# Nanobody substitutions against a Panacea domain protein

The target is the antitoxin SocA-like Panacea domain-containing protein.

Target sequence: MEIINILYKINSIILSNYILKNYGSMSHLKLQKLLFYCDAYHLAYFDEELIEDRFEAWVHGPVSRIVYGELKDKSILYSDLSYIDNGIDPCEEFSKLASTQKELLIDVLNELSAWTGLELETVVHKEYPWIEARRGYALGDKCSVNISKEITKLFYKKELNVRN

Starting nanobody, numbered sequentially along its chain: QVKLQESGGGLVQPGESLTLSCAVSVRNVFFFRFGWYRQAPGKQREMVASITPLGGANYLDSVKGRFTVSRDNTKNTVKLQMNSLKPEDTAIYYCNARRKFPLSDDDYWGQGTQVTVSS

Predicted structure:
């Protein structure tokens, strides 16, 4: 018997609210990195994006302009964000994802939410997708180049297949 | 936190087959690389087979073509199909799980299951 697994996307603002609700307050920079890694591992496992957002290669790591625009009046990048109930239950929307998608994302979030935004920044600065998008820019330059989702997919697939 | 339980070992005749199973006590196994290792009396532990999160398998040269590692991510199990068993395959077989994230590298072992191939 064949079971057809249909993969769904989720709105990035809803996913942001899911993360804040279930993993607690965090800096805007940390939230952006958690969103990036959720999409990155989803690309690696399922060959499909999780969210439609593109991530720009900012100095401190990948940033979704959509999420930044929604949250900019609520925070300075280093200030903590907290969940605010806006009448839409992010857990209900998250539940619409396929079970394999939910299991992956929960595992990513459980692991990476334990790390600081600065620790995650240090890691992302060493990884090819962000580095490649910064090609031709000096270390501190403003950069709005989109990080390639194809490069992101291939890089994290390679990381998952590294020999012990 | 992570627990591995091997099963399926036993005593067999040369040329027979066994299937080892490893039950993994986690929510899901997506980020785990699994390995089967063996240790015969008086010898060092050696890797027999490994399987990556995305399903890439690798084998010790002496078991290639005879052993097959597989994983069932929905049942959180890893299996080692051992065909054409030889007396030199006699050992304790251990399941190993390794989880790698950007900032962590965790390593877990089962207690082992005995495989004996009579001469």
């Amino acid at each position: 018997m064949e079971i057809i697994n249909i993969l769904y996307k989720i709105n990035s603002i809803i996913l942001s609210n899911y993360i804040l609700k279930n993993y607690g307050s965090m800096s805007h920079l940390k939230l952006q990195k958690l969103l990036f890694y959720c999409d990155a591992y989803h690309l690696a496992y399922f060959d499909e994006e999780l969210i439609e957002d593109r991530f720009e290669a900012w100095v401190h790591g990948p940033v979704s302009r959509i999420v930044y625009g929604e949250l900019k009046d609520k925070s300075i990048l280093y200030s903590d964000l907290s969940y605010i109930d806006n009448g839409i239950d992010p857990c209900e929307e998250f539940s619409k994802l396929a079970s394999t998608q939910k299991e992956l994302l929960i595992d990513v979030l459980n692991e990476l939410s334990a790390w600081t935004g600065l620790e995650l920044e240090t890691v992302v600065h060493k990884e090819y997708p962000w580095i490649e998008a910064r090609r031709g820019y000096a270390l501190g330059d403003k950069c709005s180049v989109n990080i390639s989702k194809e490069i992101t997919k291939l890089f994290y697939k390679k990381e998952l297949n590294v020999r012990n | 936190q992570v627990k591995l339980q091997e099963s399926g070992g036993g005593l067999v005749q040369p040329g027979e087959s066994l299937t080892l199973s490893c039950a993994v006590s986690v929510r899901n196994v997506f980020f785990f690389r699994f390995g089967w290792y063996r240790q015969a009396p008086g010898k060092q532990r050696e890797m027999v087979a490994s399987i990556t999160p995305l399903g890439g398998a690798n084998y010790l040269d002496s078991v290639k073509g005879r052993f097959t590692v597989s994983r069932d991510n929905t049942k959180n199990t890893v299996k080692l199909q051992m065909n054409s068993l030889k007396p030199e395959d006699t050992a304790i077989y251990y399941c190993n799980a390794r989880r790698k994230f950007p900032l962590s590298d965790d390593d877990y072992w089962g207690q082992g299951t005995q495989v004996t191939v009579s001469s």

All structures and effects on binding here are computed, not measured, and rest on a prediction model's assessment of the interface.

## The CDR3 and CDR1 loops

Round 1 changes the binder's phenylalanine 101 to asparagine in CDR3. The starting design has no reliable placement on the target, so Phe101 has no assignable partners. The substitution is computed to be unfavorable. The variant's placement is also uncertain, leaving no contacts to explain why.

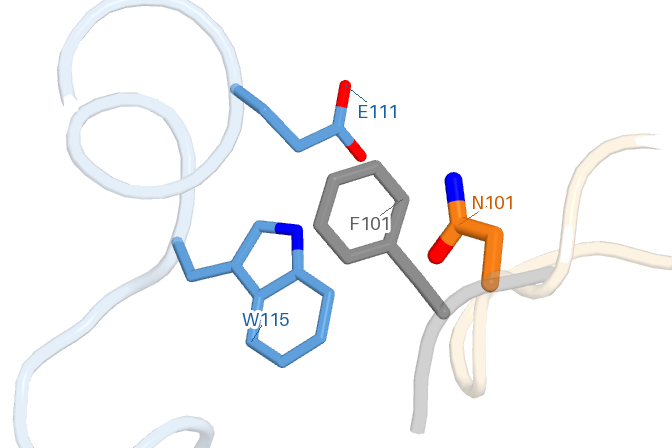
Phenylalanine 101 (gray) to asparagine (orange), with target Glu111 and Trp115 (blue) and the old binder overlaid on the new pose. The close-ups each come from a single predicted structure, whose polar contacts are dashed; the text goes by what most predictions agree on, which may be fewer bonds.

Round 2 changes leucine 103 to tryptophan, another CDR3 position without defined partners. This is expected to reduce affinity. The complex remains too uncertain to interpret.

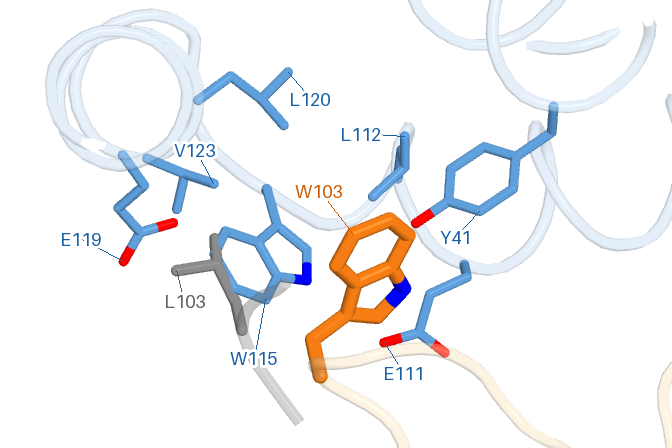
Leucine 103 to tryptophan, with target residues including Trp115, Glu119 and Val123.

Round 3 combines phenylalanine 31 to tyrosine in CDR1 with arginine 99 to isoleucine in CDR3, neither of which has dependable contacts. The pair is computed to be unfavorable. No clear binding mode emerges, and the two effects cannot be separated.

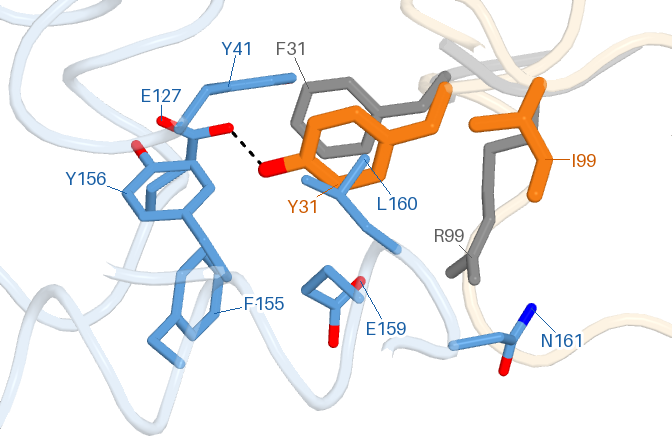
Phenylalanine 31 to tyrosine and arginine 99 to isoleucine, the old binder overlaid on the new pose, with target residues including Tyr41, Phe155 and Leu160.

Round 4 changes asparagine 28 to glycine in CDR1, again without known partners. The substitution is expected to enhance affinity greatly and is carried forward. The nanobody now has a defined placement, with Gly28 just grazing target Asp107 and Glu111. With so little direct contact, the gain probably comes from removing an asparagine that hinders the loop's fit.

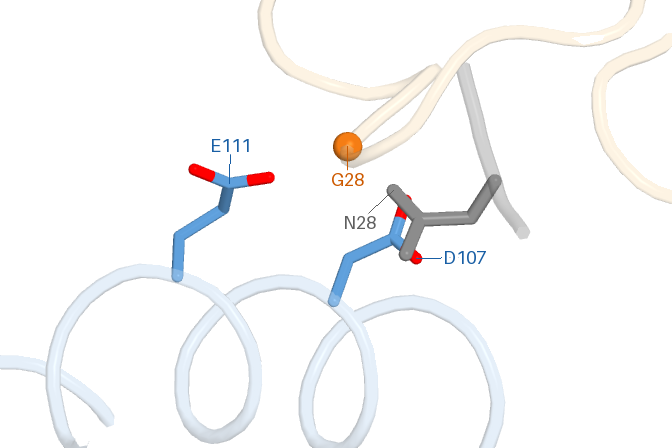
Asparagine 28 to glycine, the old binder overlaid on the new pose, with target Asp107 and Glu111.

## Along CDR1

Round 5 changes arginine 27 to threonine and phenylalanine 30 to leucine. Arg27 forms a salt bridge with target Glu111 and a hydrogen bond to the backbone of target Asn110, while Phe30 lies against target Tyr45, Glu103, Leu104 and Asp107. Relative to the best design so far, the pair is computed to be unfavorable. Thr27 loses both polar links, Leu30 no longer rests against Asp107, and binder Pro53 loses its backbone hydrogen bond to Tyr45. Either smaller side chain could be responsible.

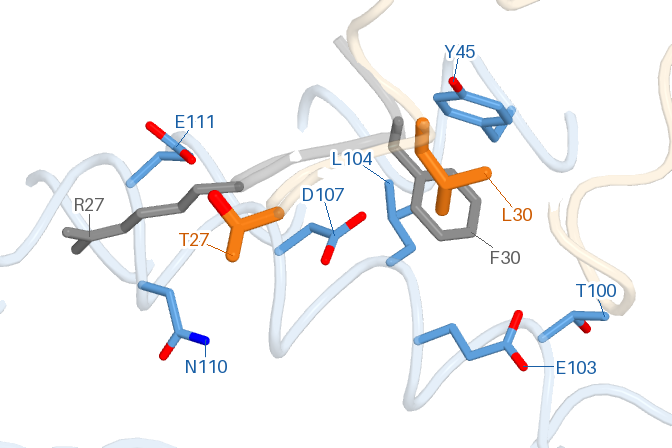
Arginine 27 to threonine and phenylalanine 30 to leucine, with target residues including Tyr45, Asp107, Asn110 and Glu111.

Round 6 changes glycine 28 to proline, where the binder only brushes target Asp107 and Glu111. Affinity is expected to stay about the same, and glycine is kept. Pro28 settles against Asp107, Arg27 adds a salt bridge to it, and CDR3 gains contacts with target Leu112 and Trp115, without net benefit. Since rigid proline does about as well, glycine's flexibility is unlikely to explain round 4.

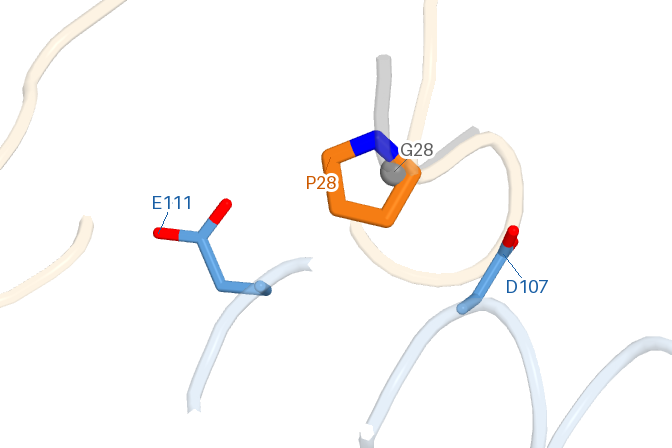
Glycine 28 to proline, with target Asp107 and Glu111.

Round 7 changes arginine 33 to asparagine. Arg33 leans on Arg163 and Asn164 in the target's C-terminal tail. The substitution is computed to be roughly neutral and is not adopted. Asn33 still touches Asn164 and hydrogen-bonds to the backbone of target Val162, apparently an even trade.

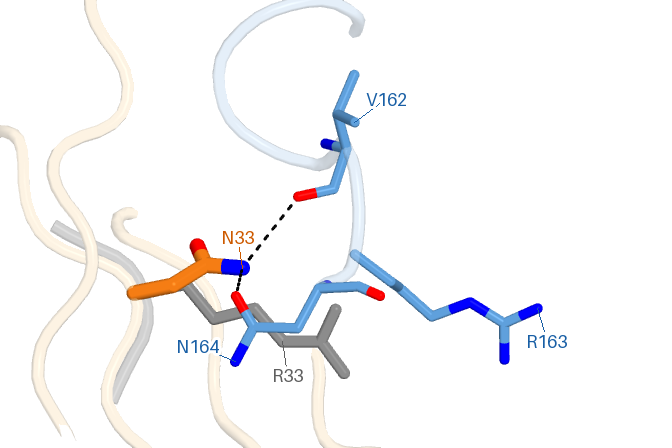
Arginine 33 to asparagine, with target Val162, Arg163 and Asn164.

Round 8 changes phenylalanine 30 to isoleucine, on the helical target surface of Tyr45, Glu103, Leu104 and Asp107. Reduced affinity is expected. Ile30 gives up packing against Tyr45 and Glu103, and both it and binder Val29 lose backbone hydrogen bonds to Asp107. A short, branched side chain probably covers this surface less well than a ring and shifts the neighboring backbone.

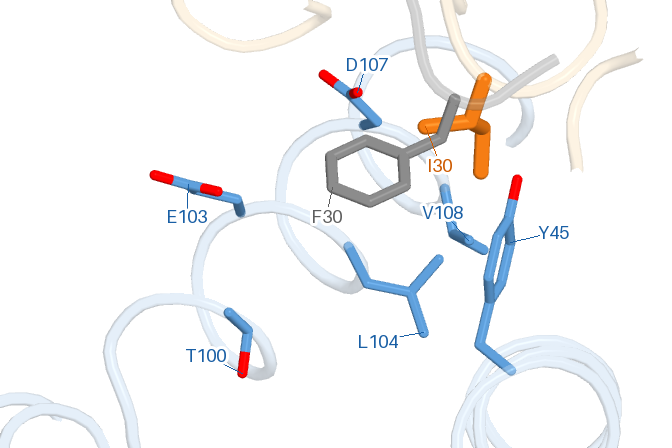
Phenylalanine 30 to isoleucine, with target residues including Tyr45, Glu103, Leu104 and Asp107.

## CDR2 and its border with CDR1

Round 9 pairs phenylalanine 30 to glutamine with proline 53 to tryptophan. Phe30 covers the same helical surface, while Pro53 in CDR2 touches target Leu160 and hydrogen-bonds through its backbone to target Tyr45. The combination is computed to be strongly unfavorable. The nanobody can no longer be placed reliably. Loss of the hydrophobic ring, crowding by tryptophan, or both may be the cause.

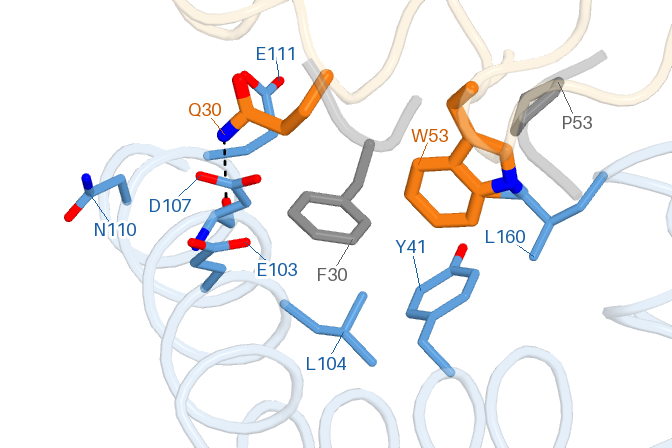
Phenylalanine 30 to glutamine and proline 53 to tryptophan, with target residues including Leu104, Asp107 and Leu160.

Round 10 changes proline 53 to alanine, at that same contact with target Tyr45 and Leu160. This is computed to be favorable and joins Gly28 in the best design so far. Ala53 keeps both interactions, and it and binder Leu54 now form backbone-to-backbone hydrogen bonds with Leu160. Binder Arg33 also reaches target Val162, and binder Tyr37 bonds to target Asn164. Alanine has the backbone NH that proline lacks, which likely helps CDR2 pair with the target's main chain.

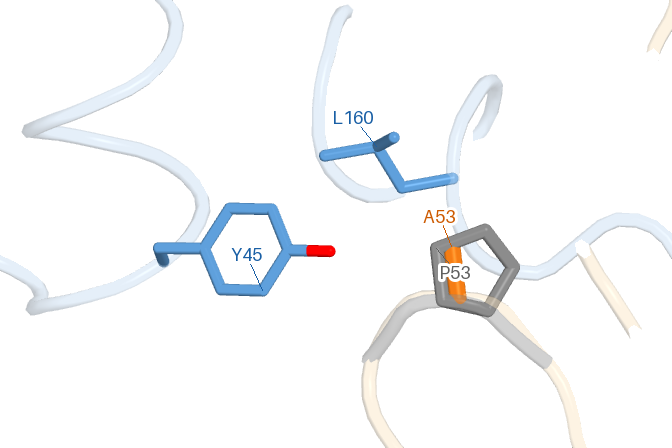
Proline 53 to alanine, with target Tyr45 and Leu160.

Round 11 changes serine 50 to lysine in CDR2, where Ser50 scarcely reaches target Asn164. The substitution is expected to reduce affinity. Lys50 hydrogen-bonds to Asn164 and the backbone of target Arg163, but binder Tyr37 and Arg33 lose their bonds to those partners, and Leu54 loses its backbone bond to target Leu160. The long side chain seems to displace more than it supplies.

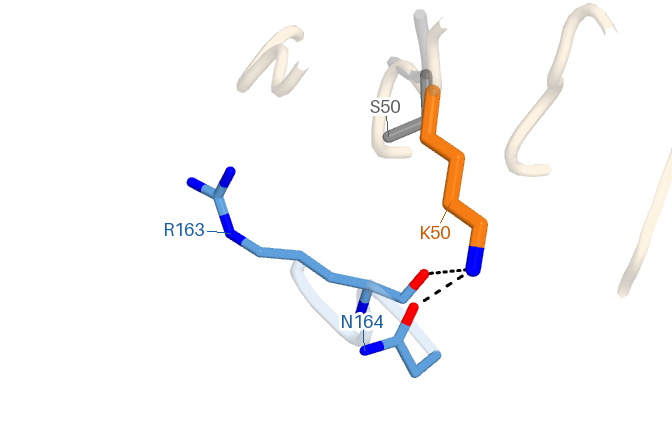
Serine 50 to lysine, with target Arg163 and Asn164.

## Across the target's helices and tail

Round 12 changes phenylalanine 31 to isoleucine in CDR1. Phe31 sits against target Tyr41, Val108 and Glu111. A large reduction in affinity is expected. Ile31 retains only Glu111, Arg27 loses its links to target Asn110 and Glu111, and framework Thr74 loses its hydrogen bond to target Glu103. New contacts from binder Gly28, Arg99 and Phe101 do not compensate, suggesting that the ring seats the whole loop.

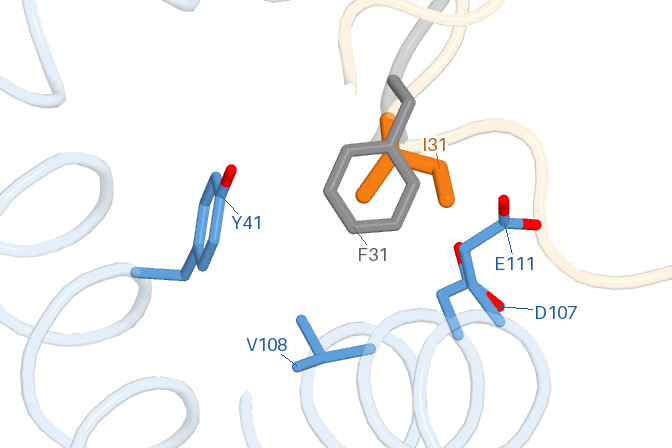
Phenylalanine 31 to isoleucine, with target Tyr41, Asp107, Val108 and Glu111.

Round 13 changes asparagine 58 to aspartate in CDR2 and proline 102 to methionine in CDR3. Asn58 hydrogen-bonds to target Arg163, and Pro102 touches target Val123. Together the substitutions are expected to enhance affinity, and both are carried forward. Asp58 makes a salt bridge with Arg163, while Met102 extends across target Tyr37, Leu112, Trp115, Leu120 and Val123. Charge pairing and fuller hydrophobic packing are both plausible reasons, but neither is tested alone.

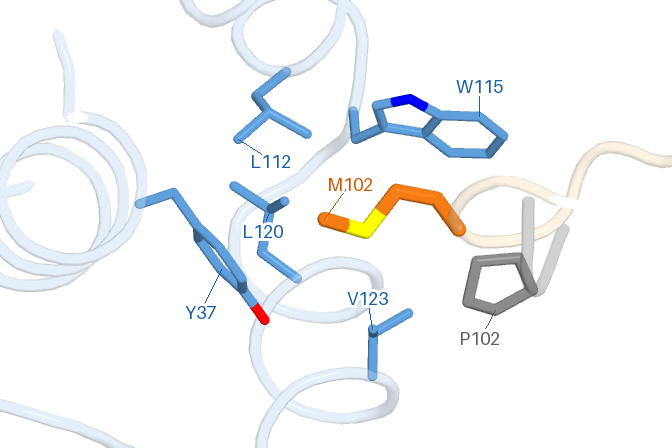
Proline 102 to methionine, with target Tyr37, Leu112, Trp115, Leu120 and Val123.

Round 14 changes threonine 52 to lysine in CDR2 and leucine 103 to tyrosine in CDR3. Thr52 hydrogen-bonds to target Asn161 and touches Arg163, while Leu103 rests on target Trp115, Glu119 and Val123. The pair is computed to be highly unfavorable. Lys52 keeps only its packing against Asn161, Tyr103 leaves Glu119, and Ala53 loses its backbone bond to target Leu160. Lysine may pry CDR2 away, though the bulkier tyrosine could also contribute.

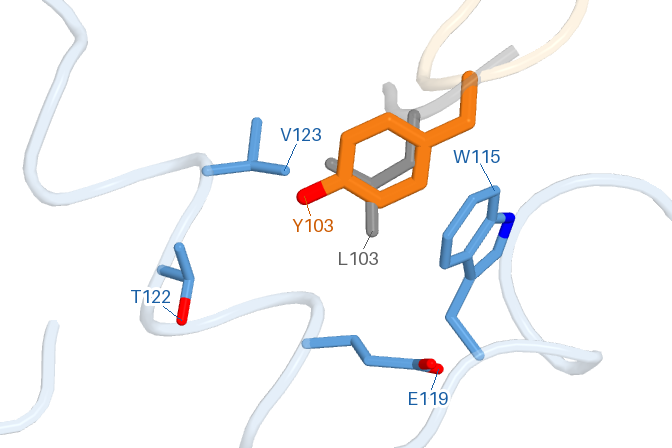
Leucine 103 to tyrosine, with target Trp115, Glu119, Thr122 and Val123.

Round 15 changes arginine 33 to proline in CDR1 and glycine 56 to serine in CDR2. Arg33 now touches target Val162 and bonds to Asn164, while Gly56 skims target Asn161 and Arg163. Little change in affinity is expected, and neither substitution is kept. Pro33 lies against Arg163 and Asn164, and Ser56 stays peripheral. New hydrogen bonds from binder Tyr37 and Asn96 to Asn164 may offset losses such as the bond from framework Thr74 to target Glu103.

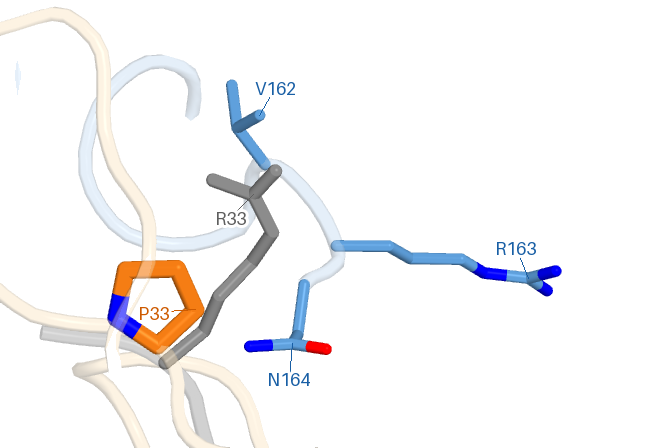
Arginine 33 to proline, with target Val162, Arg163 and Asn164.

## The whole interface

The best design overall comes from round 13 and carries Gly28, Ala53, Asp58 and Met102. Its interface is confidently modelled, and its predicted binding is far better than the starting design's.

Final sequence: QVKLQESGGGLVQPGESLTLSCAVSVRGVFFFRFGWYRQAPGKQREMVASITALGGADYLDSVKGRFTVSRDNTKNTVKLQMNSLKPEDTAIYYCNARRKFMLSDDDYWGQGTQVTVSS

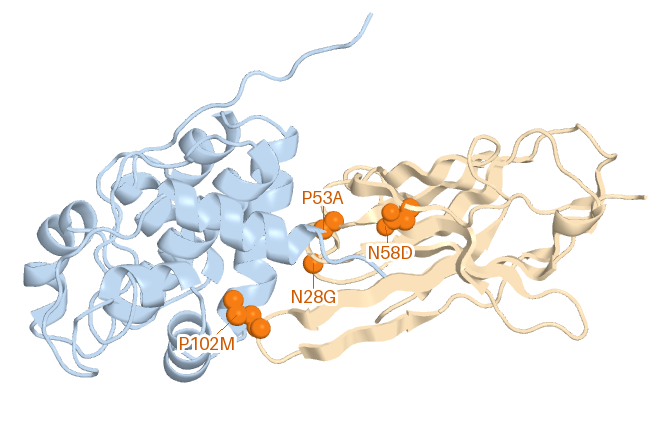
The final complex, with the target pale blue, the binder pale orange and the substituted side chains as orange spheres.

Against the target's helices, the predictions favor phenylalanines at binder positions 30 and 31, glycine or proline rather than asparagine at 28, and designs that keep Arg27 paired with target Glu111. Near the target's C terminus, they favor a small residue with a free backbone NH at binder position 53, and designs retaining the compact, polar Ser50 and Thr52. Position 33 is more forgiving.

An acidic residue at binder position 58, facing target Arg163, is favored jointly with a long hydrophobic side chain at 102, which joins Phe101 and Leu103 on the patch around target Leu112, Trp115 and Val123. The predictions argue against isoleucine at 30 or 31, lysine at 50 and, less certainly, lysine at 52 or large aromatics at 103. Added contacts are not expected to help when they unseat CDR1 or break CDR2's backbone pairing with target Leu160.